Student: A tryptophan sits on a strand of this target, a bacterial ankyrin repeat domain-containing protein, right where a nanobody is modelled to dock.

The target: MVKEFVIAAHGNLEKTKVMLAAEPGLVNATWDWGGGDFEQAIGGAGHMGRKDIADFLISQGARMDIFVAAMLGDLDLVKAWLQAQPHQATARGPHGIPLLVHAQMGAKNGVKEASGVVEFLQSMAASQKA

The starting nanobody, numbered sequentially: QVQLVESGGGSAQPGGSLRLSCAVSGSSERKWLFGWFRQAPGKQRELVARILVGPDLKNYADSVKGRFTISRDNGWNTVYLQSNSLKPEDSAVYYCNVLVINEETLVLKEYWGQGTQVTVSS

In silico complex, binder last:
Amino acid sequence: MVKEFVIAAHGNLEKTKVMLAAEPGLVNATWDWGGGDFEQAIGGAGHMGRKDIADFLISQGARMDIFVAAMLGDLDLVKAWLQAQPHQATARGPHGIPLLVHAQMGAKNGVKEASGVVEFLQSMAASQKA
Amino acid sequence: QVQLVESGGGSAQPGGSLRLSCAVSGSSERKWLFGWFRQAPGKQRELVARILVGPDLKNYADSVKGRFTISRDNGWNTVYLQSNSLKPEDSAVYYCNVLVINEETLVLKEYWGQGTQVTVSS
């Protein structure tokens, strides 16, 4: 049940909606892919750049993290998070997917605000090397 | 400089099968996400199947679910599309795609093959 829901959230909005309507407790349920690779449904939507699925899950009570915020192009939230926790700039989400890649997947899939997050994260990396 | 080479396309009768292959060469960057896409004349390119490296997580377009199977070799240097129960609607140019992550820069790159034609007689 949980595994199937997490898989659906990687690319199937309608199945995600149907499953969550039947089992509301799935919204924050976590699947262990093995070796500590934990993923909630919204994490799959995040690294796959599926704003439509992420928005739906948020509307249903899914917890957001910095990776989803980066994909959605929420630059103010990403900046605030990194101000409090700068080490997260090089952090990795589910499957070891970098924070920058989440923003790039959003931009690739038409979330144009995510391009601003890509630019910000790249400029931040350059400043840290100085 | 990643190169993708598709093979296995050709003609089939309705109900027949074809096995498409996608060989990846030229880079040791982290391969993350493989996909098969297709484009029929006058239509937009559409996703057919996708597989994540690591969890072997697979997604399929509704139009091919139960008929097509994406798979890979152990080294993730070749990805396959087993296309069964073919229909005239499946006629298209099929493209292989890979997303790679440079582990030093953390930058995402996307590579496409040149495509292989699949033709299912009507």

What else makes up the site?

Tutor: Besides that Trp33, the target offers nonpolar residues such as Met48, Val101 and Met105, along with histidines and the positively charged Arg92 and Lys108. All structures and binding effects here are inferred by computation, not observed.

Student: What does the nanobody replacement Arg50→Leu do in CDR2?

Tutor: Predicted binding stays about the same. Arginine rests against the target's Met48, whereas leucine only grazes it, so neither that contact nor the charge seems essential. The starting design remains the current lead.

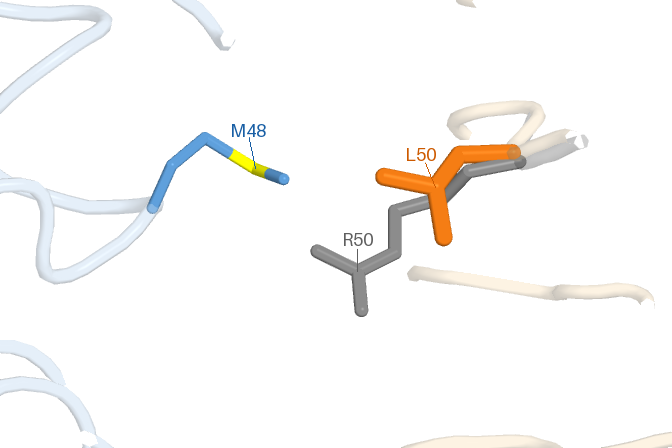
Arg50→Leu beside target Met48, with the old side chain gray, the new one orange and target residues blue. Here and below, any dashes link polar atoms that lie close in one sampled model; a bond that most other predictions lack is treated as absent in the text.

Student: And Leu33→Arg, in CDR1?

Tutor: That is predicted to weaken binding greatly. Leucine lies against the target's Met48, but with arginine the complex cannot be modelled with confidence. A long, charged side chain probably fits poorly on this nonpolar patch.

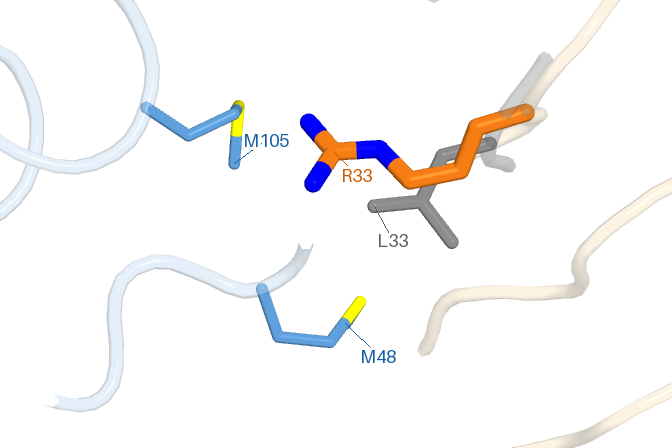
Leu33→Arg with target Met48 and Met105.

Student: How does Leu99→Val fare in CDR3?

Tutor: It is predicted to weaken binding. Leucine reaches the target's Met105 and Lys108, while valine makes no lasting contact. Both are hydrophobic, so the likely problem is that valine is a carbon shorter.

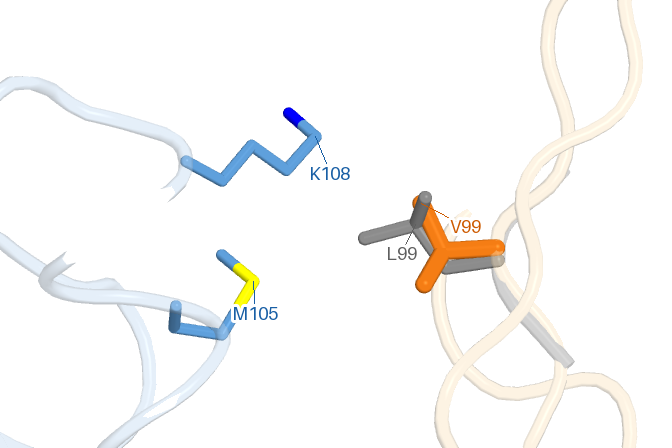
Leu99→Val with target Met105 and Lys108.

Student: What about reversing a CDR3 charge with Glu103→Arg?

Tutor: Little change in binding is predicted. Glutamate forms a salt bridge with the target's Arg92, and arginine finds no stable partner. The bridge may be worth little, as often happens when water competes for charged groups.

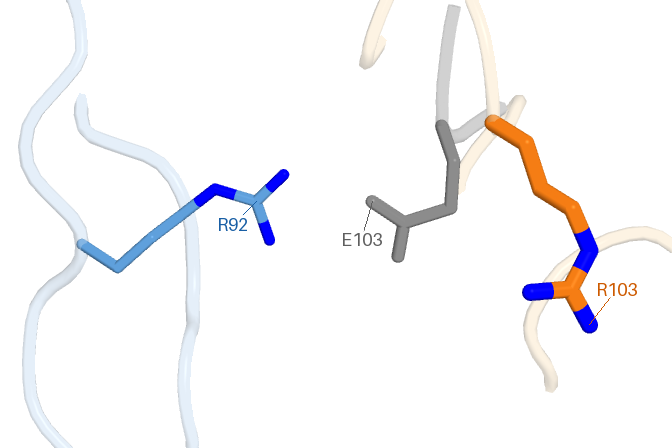
Glu103→Arg with target Arg92.

Student: Does Lys58→Arg in CDR2 make a difference?

Tutor: Hardly any, in predicted binding. Lysine just brushes the target's Ile7, and arginine holds no consistent contact, which suggests a position at the margin of the interface.

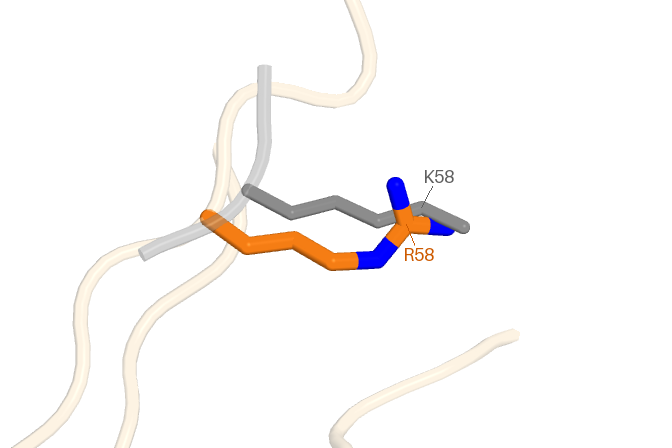
Lys58→Arg, with no target residue near enough to draw.

Student: And next door, Asn59→His?

Tutor: This candidate is predicted to bind much like the current lead. Asparagine skims the target's Ile7 and His10, while histidine settles against Gly11 in a loop. That contact apparently adds too little to matter.

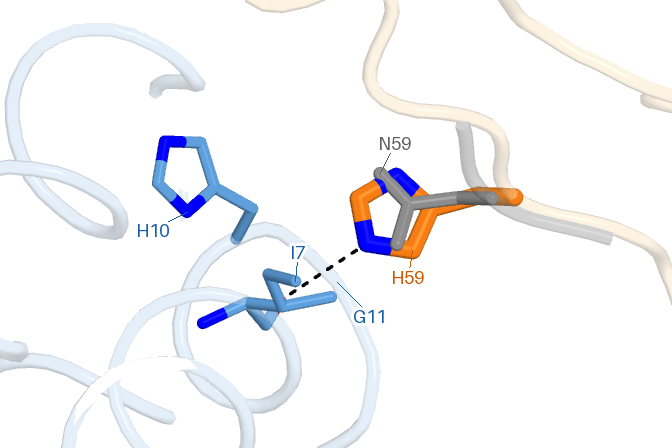
Asn59→His with target Ile7, His10 and Gly11.

Student: What happens with Trp32→Ile in CDR1?

Tutor: Predicted binding is roughly unchanged. Tryptophan spans the target's His47, Ile97, Val101 and Met105, whereas isoleucine merely grazes Val101. Meanwhile, the nanobody's Leu52 gains contact with His47, and its Pro55 with His95. These might offset the loss, or tryptophan may contribute less than its size suggests.

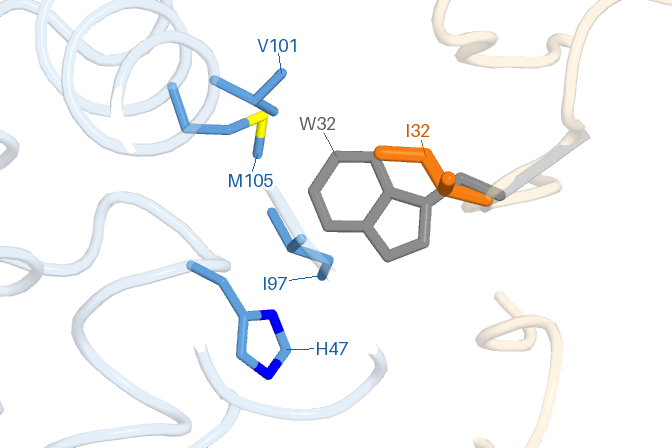
Trp32→Ile with target His47, Ile97, Val101 and Met105.

Student: How about Ile101→Met in CDR3?

Tutor: The replacement is predicted to weaken binding. Methionine meets the target's Pro98 and Val101 just as isoleucine does, but the nanobody's Trp32 loses His47 and its Leu108 loses Val101. The stiffer, branched isoleucine may help seat the surrounding side chains.

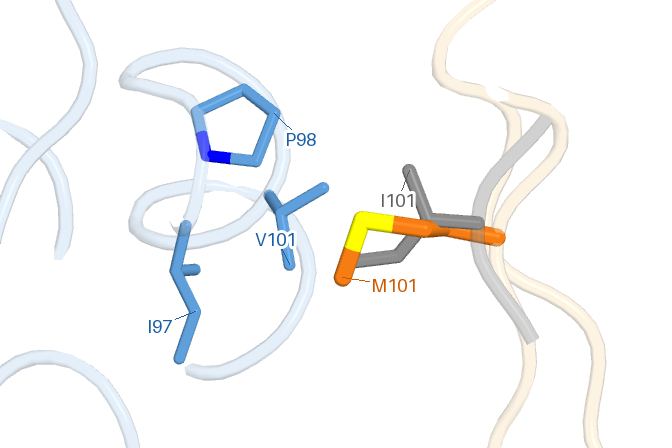
Ile101→Met with target Ile97, Pro98 and Val101.

Student: Back in CDR2, what comes of Lys58→Tyr?

Tutor: Binding is predicted to hold about level. Lysine's faint touch on the target's Ile7 disappears, and tyrosine establishes nothing in its place. As with arginine, this position seems to matter little.

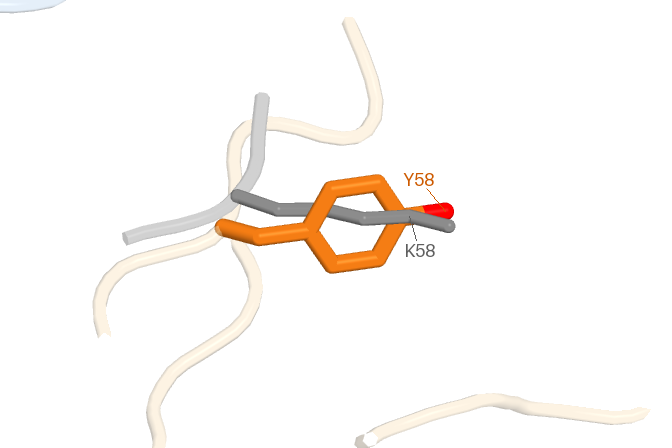
Lys58→Tyr, with no target residue within drawing range.

Student: And Leu57→Met, in the same loop?

Tutor: No real shift in binding is predicted. Both side chains nestle against the target's Ile7, His10 and Trp33, so methionine appears to be an adequate hydrophobic substitute. The nanobody's Pro55 again picks up His95, without evident benefit.

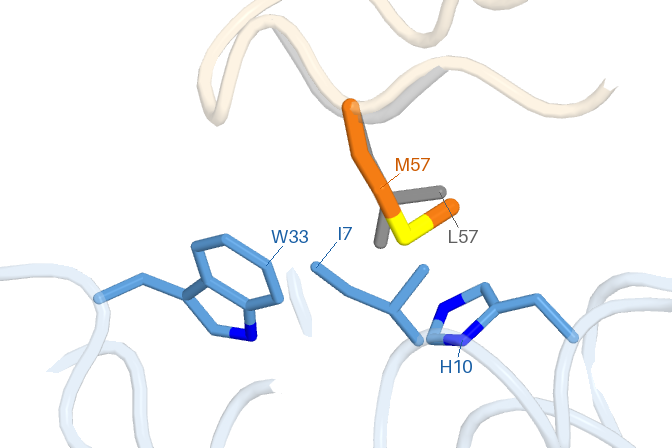
Leu57→Met with target Ile7, His10 and Trp33.

Student: What does Arg30→Pro do in CDR1?

Tutor: It is predicted to weaken binding. Although arginine lies near the target's like-charged Arg92, it hydrogen-bonds to the backbone of His95 and Gly96. Proline cannot donate such bonds and makes no dependable contact. The nanobody's Leu108 also loses Met105, while Pro55 gains His95. The lost hydrogen bonds are a plausible cause, though proline could also distort the loop.

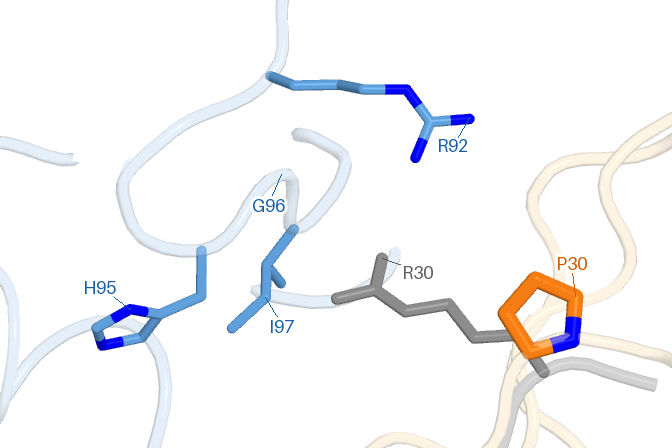
Arg30→Pro with target Arg92, His95, Gly96 and Ile97.

Student: What about Trp32→Phe?

Tutor: This one is predicted to strengthen binding, and it becomes the current lead. Phenylalanine keeps the target's Ile97 and Met105, with His47 and Val101 dropping away in this model. The nanobody's Leu52 gains His47 and Pro55 gains His95, but both also do so with isoleucine here, so that alone cannot explain it. Perhaps the smaller ring fits more comfortably than tryptophan while covering surface that isoleucine misses.

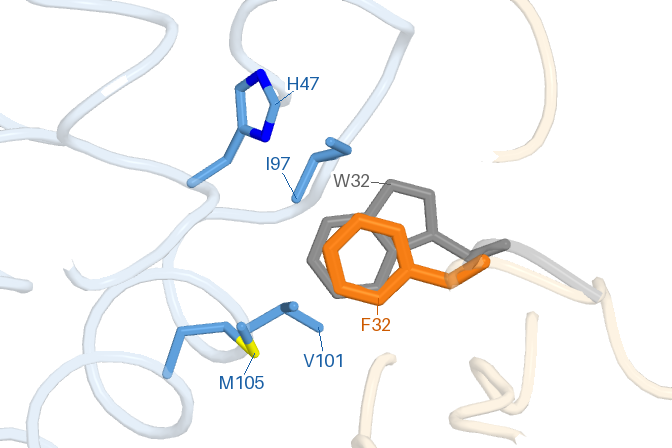
Trp32→Phe with target His47, Ile97, Val101 and Met105.

Student: With Phe32 in place, how does Leu57→Ile fare?

Tutor: Isoleucine is predicted to strengthen binding, so the current lead now carries both replacements. The target partners are still Ile7, His10 and Trp33, so the contacts do not explain the gain. Branching nearer the backbone may give a snugger fit than leucine or methionine manages.

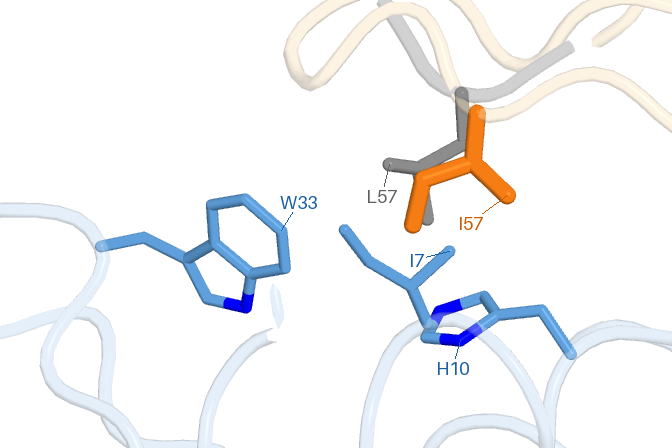
Leu57→Ile with target Ile7, His10 and Trp33.

Student: And Pro55→Thr, nearby in CDR2?

Tutor: Predicted binding is about that of the current lead, which stays as it is. Threonine leans on the target's Trp33 as proline does, suggesting that either compact side chain will serve.

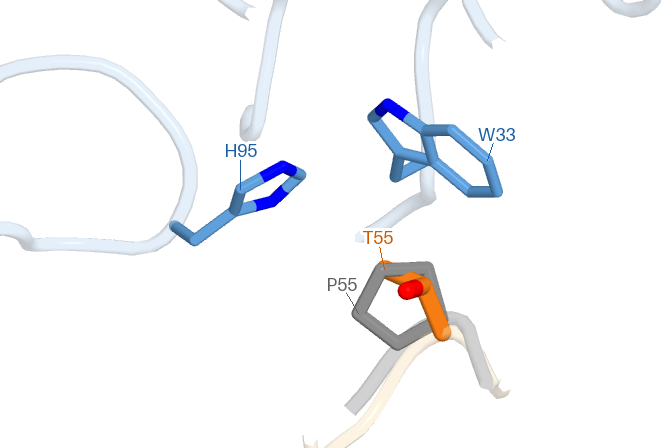
Pro55→Thr with target Trp33 and His95.

Student: What about Asn59→Phe?

Tutor: It leaves predicted binding essentially unchanged and is not kept. In the current lead, asparagine lightly touches the target's His10, Gly11 and Met48, and phenylalanine presses more fully against them. As with histidine, added contact here brings no apparent reward.

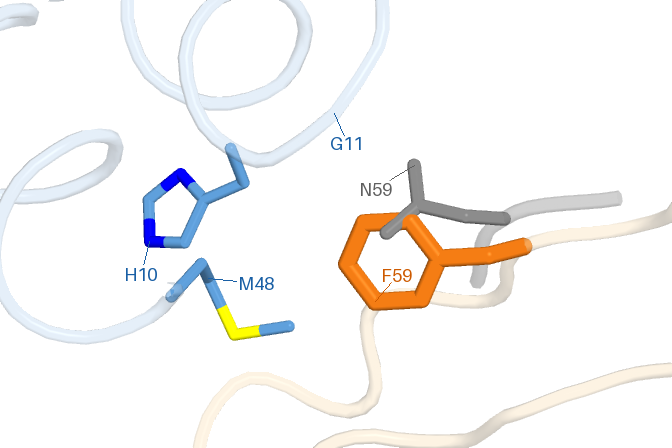
Asn59→Phe with target His10, Gly11 and Met48.

Student: Which design comes out best overall?

Tutor: The one with Trp32→Phe + Leu57→Ile. It is predicted to bind far more strongly than the starting nanobody, and its interface is modelled with confidence.

Its sequence: QVQLVESGGGSAQPGGSLRLSCAVSGSSERKFLFGWFRQAPGKQRELVARILVGPDIKNYADSVKGRFTISRDNGWNTVYLQSNSLKPEDSAVYYCNVLVINEETLVLKEYWGQGTQVTVSS

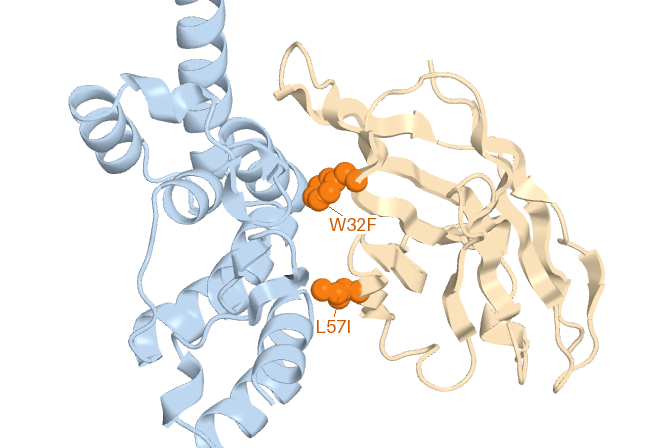
The whole final complex, with the target pale blue, the nanobody pale orange and the side chains that differ from the start as orange spheres.

Student: So what does this target want from a binder?

Tutor: The predictions favor well-fitted hydrophobic side chains. On the nanobody, that means phenylalanine at 32 against the target's Ile97, Met105 and, in the final model, Val101. It means isoleucine at 57 against Ile7, His10 and Trp33, and leucine at 33 against Met48. In CDR3, they favor Leu99 reaching Met105 and Lys108, and Ile101 on Pro98 and Val101. Arg30 is worth keeping too, probably for its hydrogen bonds to the target's backbone.

The nanobody's Leu52, Leu106 and Leu108 add packing, and its Glu110 pairs with the target's Lys108, but these positions are untested. Binder positions 50, 55, 58, 59 and 103 tolerate the replacements tried without gaining from them. Above all, the predictions argue against arginine at 33, and also against shortening Leu99, putting flexible methionine at 101 or placing proline at 30.